# Shaping a minibinder against an HPr protein

The target is a Eubacteriales protein annotated as a PTS HPr component phosphorylation site, and the sequence used here may be a single domain of it. The starting design is a helical minibinder of 73 residues.

Target sequence: MTSVKVKLMEINDVKDFVAAASLCAYDVDLVSGRYTVDAKSLMGIFSIVPSDSLECNIYSDNCDDFLDNIKKFIVE

Starting design: SEDEKEDREVKNFFEIAEERPEVRIAFEEFLKESGGKKYFSKRILRKMIRYARRNPTDFTRRLREILEEILAQ

Predicted starting complex, target first:
């Protein structure tokens, strides 16, 4: 599992993020406090955005393509 | 089942949105800009309307109006 923090504040951010996650064969989750949602589910993500800090849990050790696709959303 | 997962996601969204105005505002803006159909199936849109009918609040009434307009097109 690989974990990064992401920022999703605008509508186009959500659309681009879900599109990237949906290309993955592996599971991807977003965590906002006590809420965990499937990053491939647009309805799920709309429950926790806008947010300037979400934990993104990627259930693969080989996820460089996904990380490249979401690079603009990654925060420190 | 997939149907039960969809119902659960719809219920969870509305419950959270009632507590968080920024979630409500963002979703309403999204529906107005996108029209909704491109991103949500009619099945999901109808589930949202059904939830809104069963759970009337200021937000669910506004959202139901938007969703019904989307489906009428």
């Amino acid at each position: 599992m690989t974990s990064v923090k992401v920022k999703l504040m605008e509508i186009n951010d959500v659309k681009d993020f879900v599109a990237a996650a949906s290309l993955c064969a592996y599971d991807v989750d977003l965590v906002s406090g006590r809420y965990t949602v499937d990053a491939k589910s647009l309805m799920g993500i709309f429950s926790i955005v806008p947010s300037d800090s979400l934990e993104c849990n990627i259930y693969s050790d080989n996820c460089d393509d996904f990380l490249d696709n979401i690079k603009k959303f990654i925060v420190e | 089942s997939e149907d039960e997962k969809e119902d659960r996601e719809v219920k969870n969204f509305f419950e959270i949105a009632e507590e968080r105005p920024e979630v409500r505002i963002a979703f309403e803006e999204f529906l107005k800009e996108s029209g909704g159909k491109k991103y949500f199936s009619k099945r999901i849109l109808r589930k949202m309307i059904r939830y809104a009918r069963r759970n009337p609040t200021d937000f669910t009434r506004r959202l139901r109006e938007i969703l019904e307009e989307i489906l009428a097109q």

The binder rests mainly on a helical patch formed by the target's Leu42, Met43, Phe46 and Ser47. It covers that patch with Phe13 and Ile16 from helix 1, Val23, Phe27 and Phe30 from helix 2, Tyr39 and Phe40 from a loop, and Met48 from helix 3. Two polar links complete the fit: binder Lys5 pairs with target Asp38, and binder Glu9 hydrogen-bonds to target Ser41.

All structures and binding outcomes here are predictions, with no affinity measurements behind them. Each variant is made from, and compared with, the best design so far, called the template. Residues belong to the binder unless marked as the target's.

## 1. Position 40

Alanine in place of Phe40 makes a poorer predicted binder. The loop's aromatic ring lies against target Leu42, Met43 and Phe46, whereas alanine holds no lasting contact, and neighbouring Tyr39 also loses target Leu42. A methyl group is probably too small to cover this hydrophobic surface.

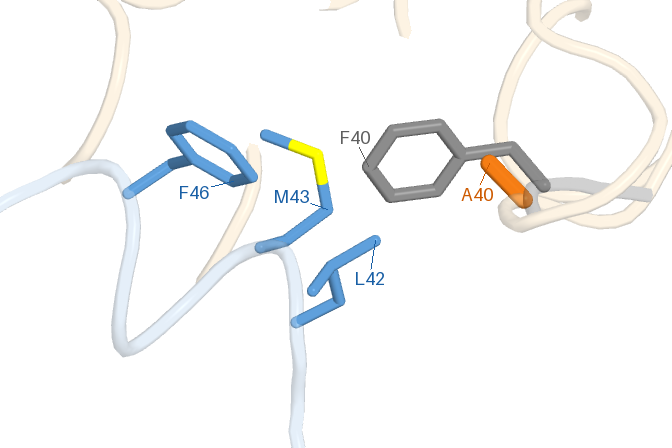
Alanine (new side chain, orange) in place of Phe40 (old side chain, gray), with target Leu42, Met43 and Phe46 in blue. The close-ups each come from a single predicted structure, whose polar contacts are dashed; only those that persist from model to model count as bonds in the text.

## 2. Positions 16, 27 and 40

With leucine in place of Ile16, valine in place of Phe27 and leucine in place of Phe40, the variant is a far poorer predicted binder. All three original residues touch the target, but the variant cannot be placed reliably. Losing two rings may leave too little packing surface, though no single mutation can be blamed.

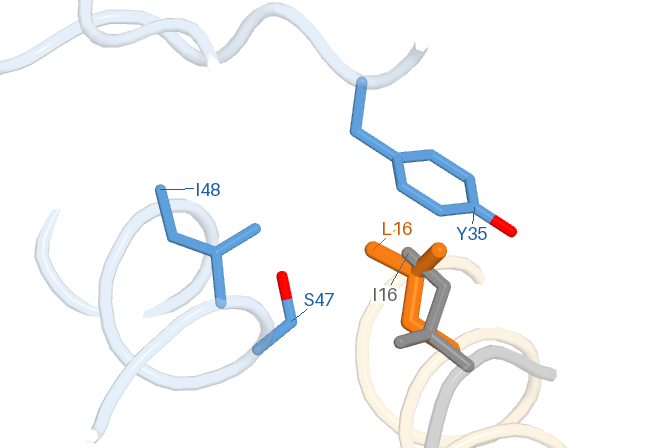
Leucine in place of Ile16, near target Tyr35, Ser47 and Ile48.

## 3. Position 30

Arginine in place of Phe30 gives a poorer predicted binder. Both side chains reach target Ile11 and Phe46 from helix 2. Elsewhere, Arg20 gains hydrogen bonds to target Ser32, while Phe27 loses target Met43. A flexible, charged side chain likely suits these nonpolar partners less well than a ring.

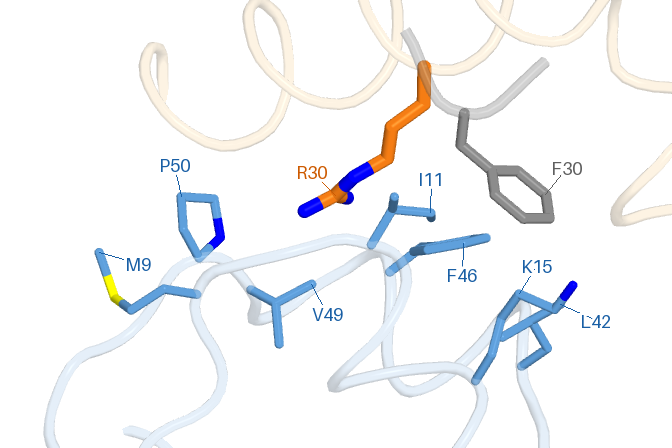
Arginine in place of Phe30, near target Ile11, Lys15, Leu42 and Phe46.

## 4. Position 13

Tryptophan in place of Phe13 yields a better predicted binder, which becomes the template. The larger ring keeps the packing against target Met43, Phe46 and Ser47 and adds a hydrogen bond to the backbone of target Phe46. Phenylalanine lacks the indole NH needed for that bond, a plausible reason for the gain.

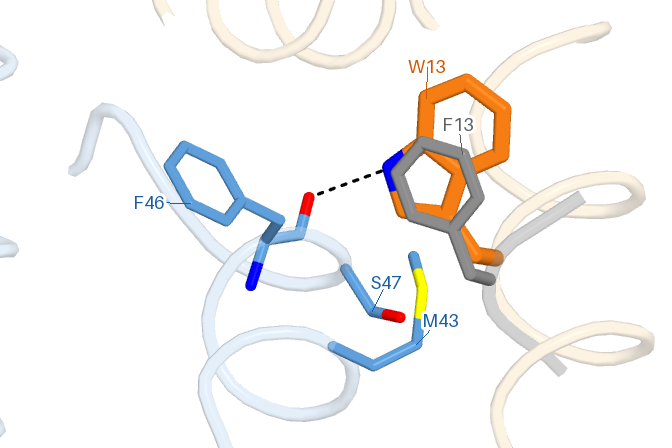
Tryptophan in place of Phe13, beside target Met43, Phe46 and Ser47.

## 5. Positions 13, 19 and 44

Phenylalanine in place of Trp13, lysine in place of Glu19 and phenylalanine in place of Ile44 together make a far poorer predicted binder. Position 13 loses its hydrogen bond, and position 19 has no stable target contact either way. Phe44 leans on target Met43 from helix 3, while Glu9 loses that residue and Phe40 loses target Phe46. These modest shifts do not readily explain so large a drop.

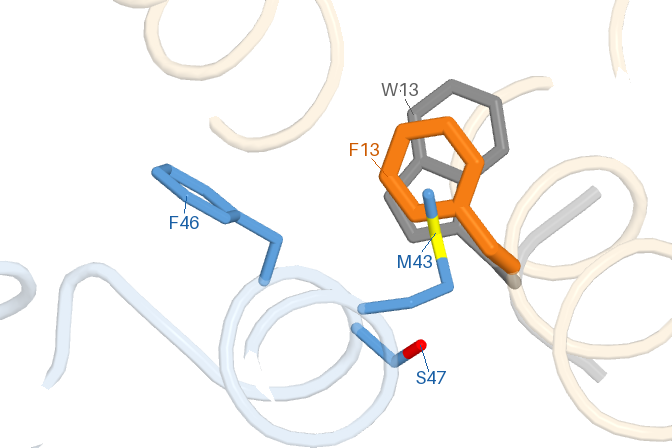
Phenylalanine in place of Trp13, beside target Met43, Phe46 and Ser47.

## 6. Position 23

The variant with serine in place of Val23 is a poorer predicted binder. Serine still sits against target Ser47 and adds hydrogen bonds to the backbone of target Ser47 and Val49, while Arg20 gains backbone bonds nearby. However, the Lys5 salt bridge and Trp13 hydrogen bond disappear, and these losses may outweigh the gains.

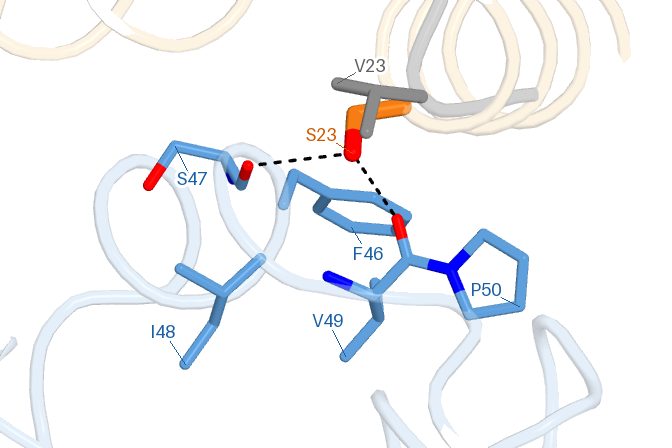
Serine in place of Val23, with target Phe46 through Pro50.

## 7. Positions 11, 23 and 26

Combining arginine in place of Lys11, serine in place of Val23 and leucine in place of Ala26 produces a better predicted binder. All three mutations enter the template.

Where alanine only grazes target Ile11, Phe46, Val49 and Pro50, leucine nestles against them. Ser23 bonds as in variant 6, and the same Lys5 and Trp13 links are lost. Arg11 has no lasting target contact, while Glu19 now engages target Arg34 and Tyr35. Since serine alone is unfavorable, better hydrophobic filling by Leu26 is a likely explanation, although its effect is not separated from that of Arg11.

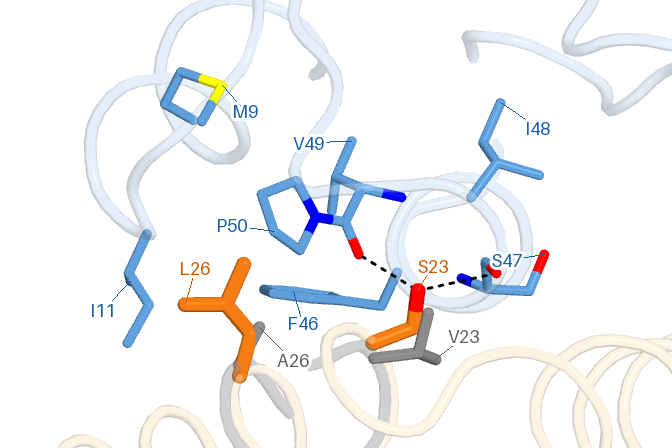
Leucine in place of Ala26 and serine in place of Val23, with target Ile11 and Phe46 through Pro50.

## 8. Position 29

Arginine in place of Glu29 leaves predicted binding about the same, so the template stays. Glutamate only brushes target Ile11, whereas arginine rests on it and forms a salt bridge with target Glu10. Such charge pairs compete with water, which may explain why this one brings no clear gain.

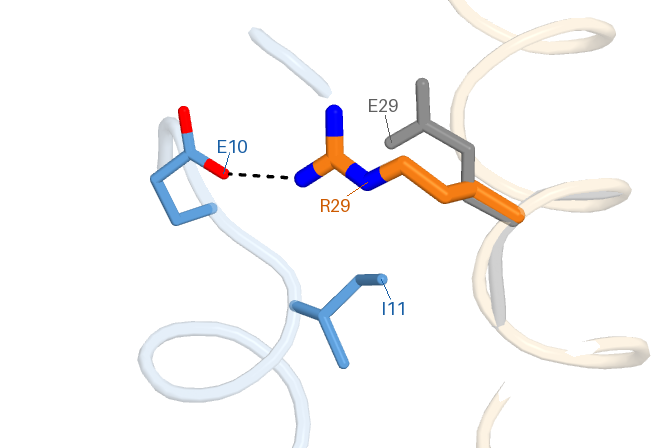
Arginine in place of Glu29, beside target Glu10 and Ile11.

## 9. Positions 20, 33 and 40

Asparagine in place of Arg20, phenylalanine in place of Glu33 and methionine in place of Phe40 result in a poorer predicted binder. Arginine hydrogen-bonds to the backbone of target Ser47, Ile48 and Pro50, and the shorter asparagine keeps none of those bonds. Phe33 finds no stable partner, and Met40 retains target Met43 but loses target Leu42. The losses at both 20 and 40 could contribute.

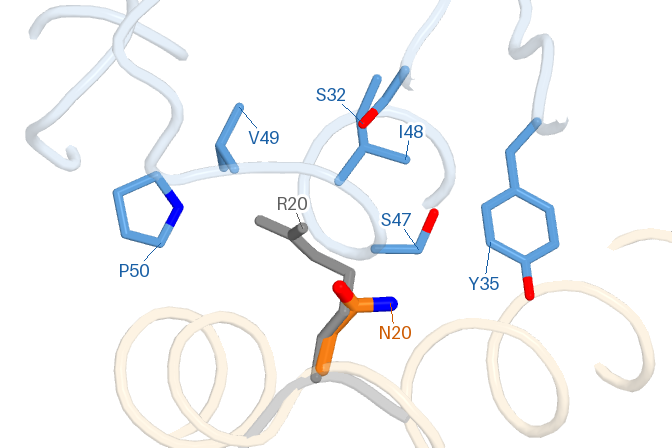
Asparagine in place of Arg20, near target Tyr35, Ser47, Ile48 and Pro50.

## 10. Position 26

With isoleucine in place of Leu26, the variant is a comparable predicted binder, and leucine stays. Isoleucine covers the same target Ile11, Phe46, Val49 and Pro50 and also reaches target Glu10. The site appears tolerant of different branching.

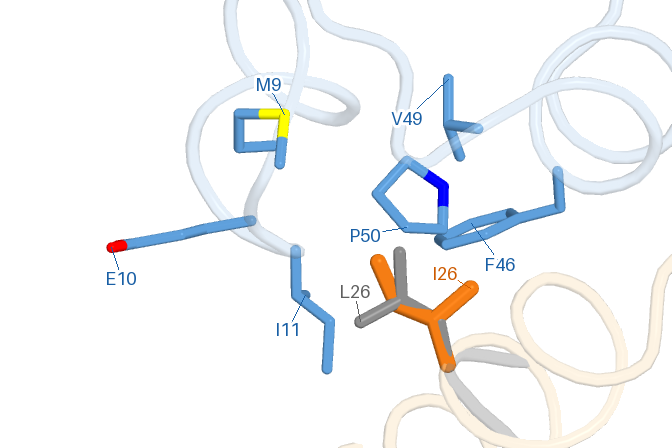
Isoleucine in place of Leu26, among target Glu10, Ile11, Phe46, Val49 and Pro50.

## 11. Positions 19, 23 and 27

Tyrosine in place of Glu19, tyrosine in place of Ser23 and tryptophan in place of Phe27 make a much poorer predicted binder. In the template, Glu19 pairs with target Arg34, Ser23 bonds to the target backbone and Phe27 meets target Phe46. No dependable bound arrangement emerges for the variant. Crowding by the larger side chains is plausible, but their effects cannot be separated.

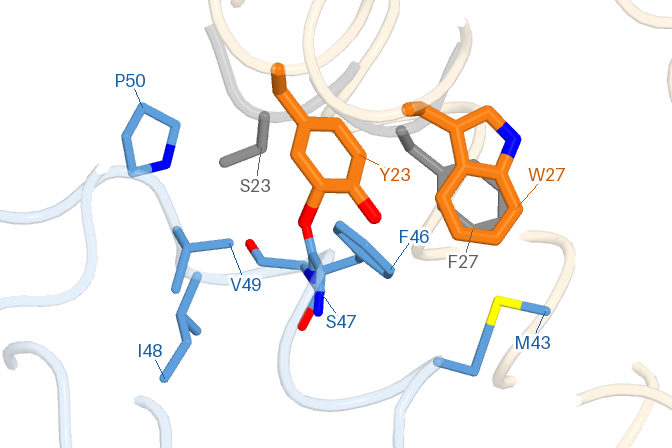
Tyrosine in place of Ser23 and tryptophan in place of Phe27, near target Met43, Phe46, Ser47 and Val49.

## 12. Position 16

Methionine in place of Ile16 gives a poorer predicted binder. From helix 1, isoleucine spans target Tyr35 and Ser47, while methionine keeps only the latter. The compact, branched side chain seems to fit against the tyrosine better than a longer, flexible one.

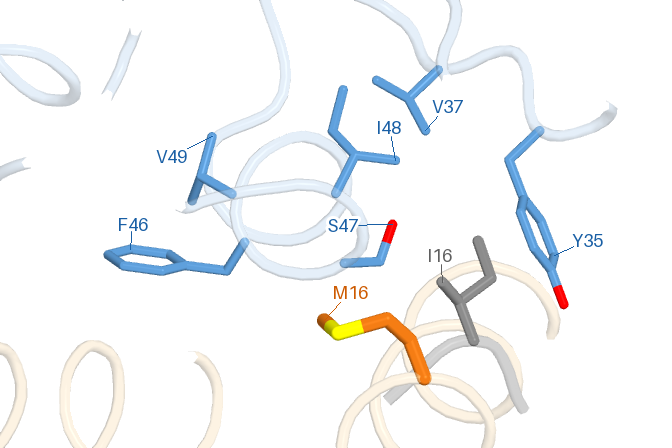
Methionine in place of Ile16, near target Tyr35, Val37 and Ser47.

## 13. Position 23

Threonine in place of Ser23 makes little difference to predicted binding and is not carried forward. It packs against target Ser47 and keeps the backbone bond to target Val49, but loses the one to target Ser47, while Trp13 regains its hydrogen bond. Either small hydroxyl side chain appears acceptable.

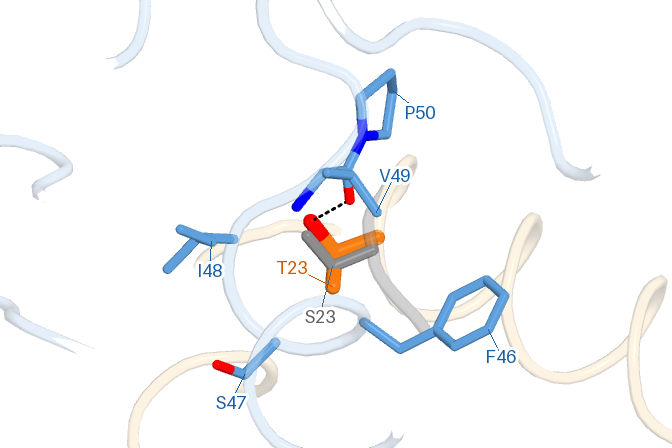
Threonine in place of Ser23, with target Phe46 through Pro50.

## 14. Position 26

Putting methionine in place of Leu26 yields a similar predicted binder, leaving the template unchanged. Like isoleucine, it preserves leucine's contacts and adds target Glu10. Hydrophobic bulk seems to matter more here than exact shape.

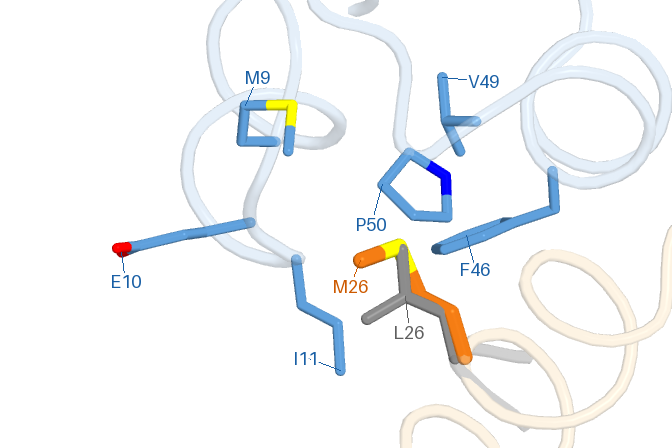
Methionine in place of Leu26, among target Glu10, Ile11, Phe46, Val49 and Pro50.

## 15. Position 23

With tryptophan in place of Ser23, the design is a far poorer predicted binder. It has no reliable position on the target, so new contacts cannot be read. Serine sits close against the backbone of target Ser47 and Val49, where there is probably no room for a double ring.

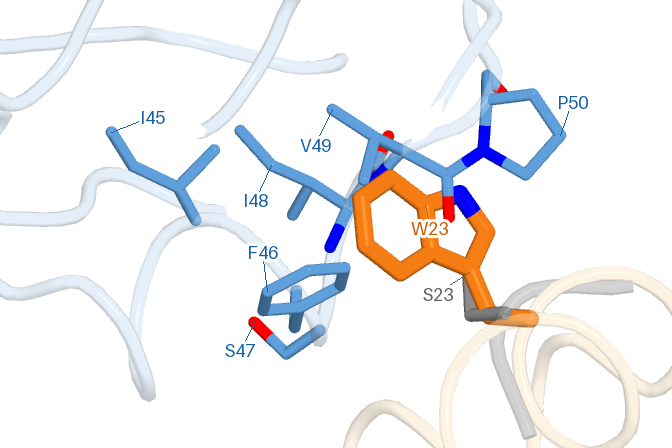
Tryptophan in place of Ser23, overlaid on the template's pose beside target Phe46 through Pro50.

## 16. Position 20

Isoleucine in place of Arg20 produces a poorer predicted binder. It touches target Tyr35 and Ile48, but its hydrocarbon side chain cannot replace arginine's hydrogen bonds to the target backbone. Ser23 also loses its bond to target Val49. Together with variant 9, this suggests that the loop needs a long hydrogen-bond donor.

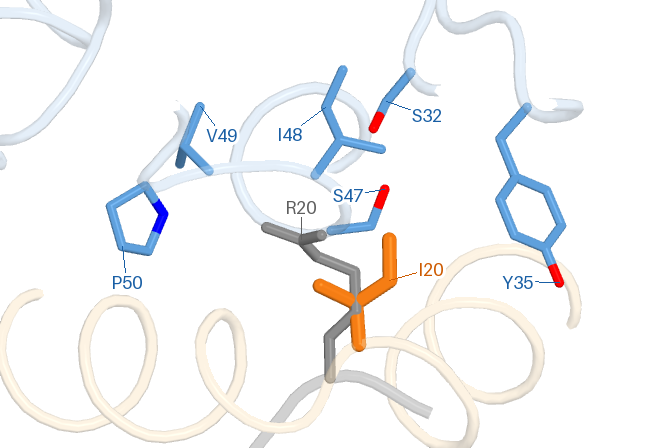
Isoleucine in place of Arg20, near target Tyr35, Ser47, Ile48 and Pro50.

## 17. Positions 23, 30 and 37

A variant carrying glutamate in place of Ser23, arginine in place of Phe30 and serine in place of Lys37 is a far poorer predicted binder. Its placement is too uncertain to assign contacts. Lys37 has no stable target partner to lose, so suspicion falls on the new charges, one at serine's snug backbone site and one replacing a ring against target Ile11, Lys15, Leu42 and Phe46. Their individual shares are unknown.

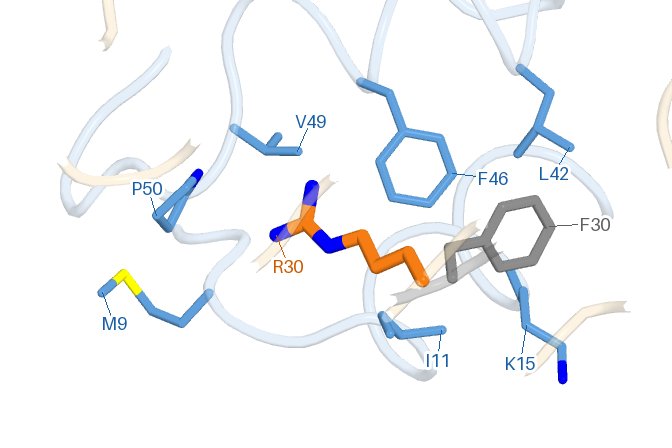
Arginine in place of Phe30, overlaid on the template's pose near target Ile11, Lys15, Leu42 and Phe46.

## 18. Position 13

Phenylalanine in place of Trp13 makes a better predicted binder and becomes part of the template. By this stage, tryptophan touches target Met43 and Ser47 but lacks the hydrogen bond seen in variant 4. Phenylalanine restores packing with target Phe46, and Tyr39 picks up target Lys15. The preferred ring seems to depend on its surroundings: without that bond, tryptophan's extra bulk may no longer pay off.

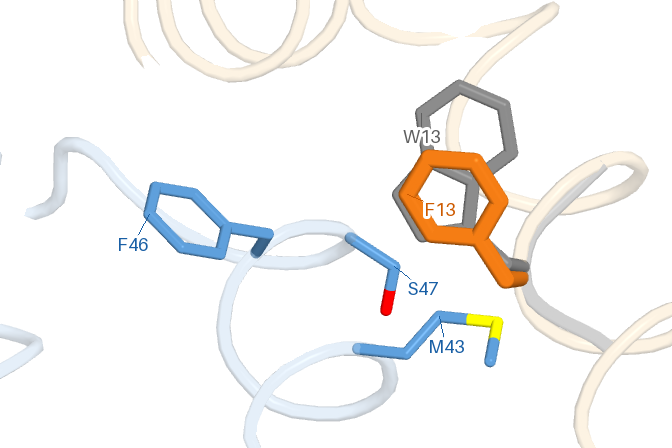
Phenylalanine in place of Trp13, beside target Met43, Phe46 and Ser47.

## 19. Position 7

Lysine in place of Asp7 gives a roughly equivalent predicted binder, and the template stands. Neither side chain holds a contact with the target from this spot on helix 1, which probably explains why reversing the charge matters so little.

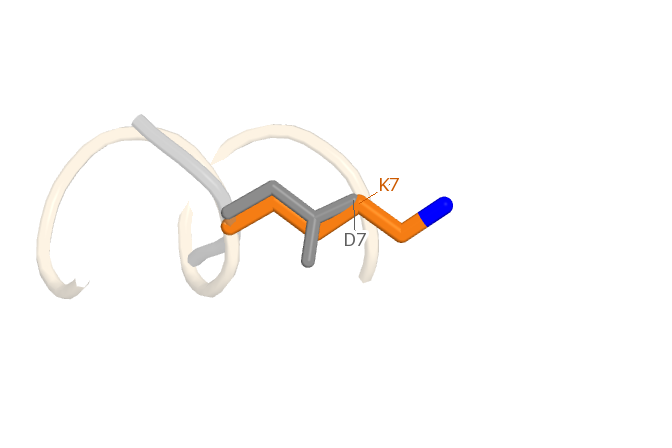
Lysine in place of Asp7, with no target residue close enough to draw.

## The final design

The best design is variant 18, a far better predicted binder than the start, with a confidently modelled interface. It carries arginine in place of Lys11, serine in place of Val23 and leucine in place of Ala26, with position 13 back at its original phenylalanine.

Final sequence: SEDEKEDREVRNFFEIAEERPESRILFEEFLKESGGKKYFSKRILRKMIRYARRNPTDFTRRLREILEEILAQ

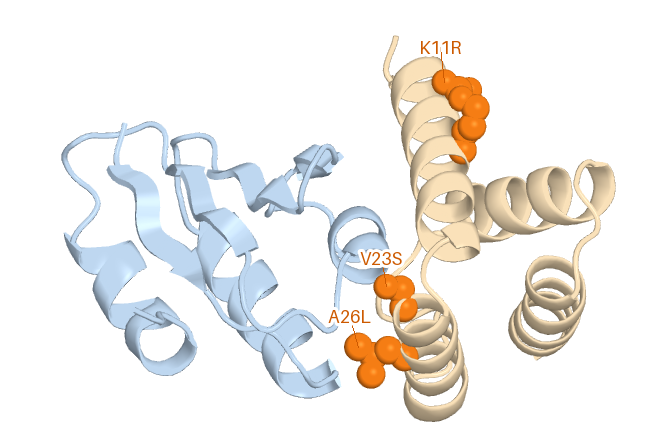
The final complex, with the target in pale blue, the binder in pale orange and side chains that differ from the start as orange spheres.

## What this target wants

The predictions favor broad hydrophobic coverage of target Ile11, Leu42, Met43 and Phe46, supplied by aromatic rings at binder positions 13, 27, 30, 39 and 40. Position 26 accepts leucine, isoleucine or methionine, while position 16 does better with isoleucine than methionine against target Tyr35.

Beside that core, they favor hydrogen bonds to the target backbone from Ser47 to Pro50, made by a long arginine at 20 and a small serine or threonine at 23. Serine is part of a gain only alongside Leu26 and Arg11. Salt bridges from Glu19 to target Arg34 and from Glu33 to target Lys15 round out the modelled interface, though neither is tested alone.

The changes to avoid, by these predictions, are bulk at 23, arginine at 30, loss of the ring at 40 and loss of hydrogen-bonding reach at 20. Charge reversals at 7 and 29 offer little, and the choice of ring at 13 is worth revisiting whenever the surrounding interface changes.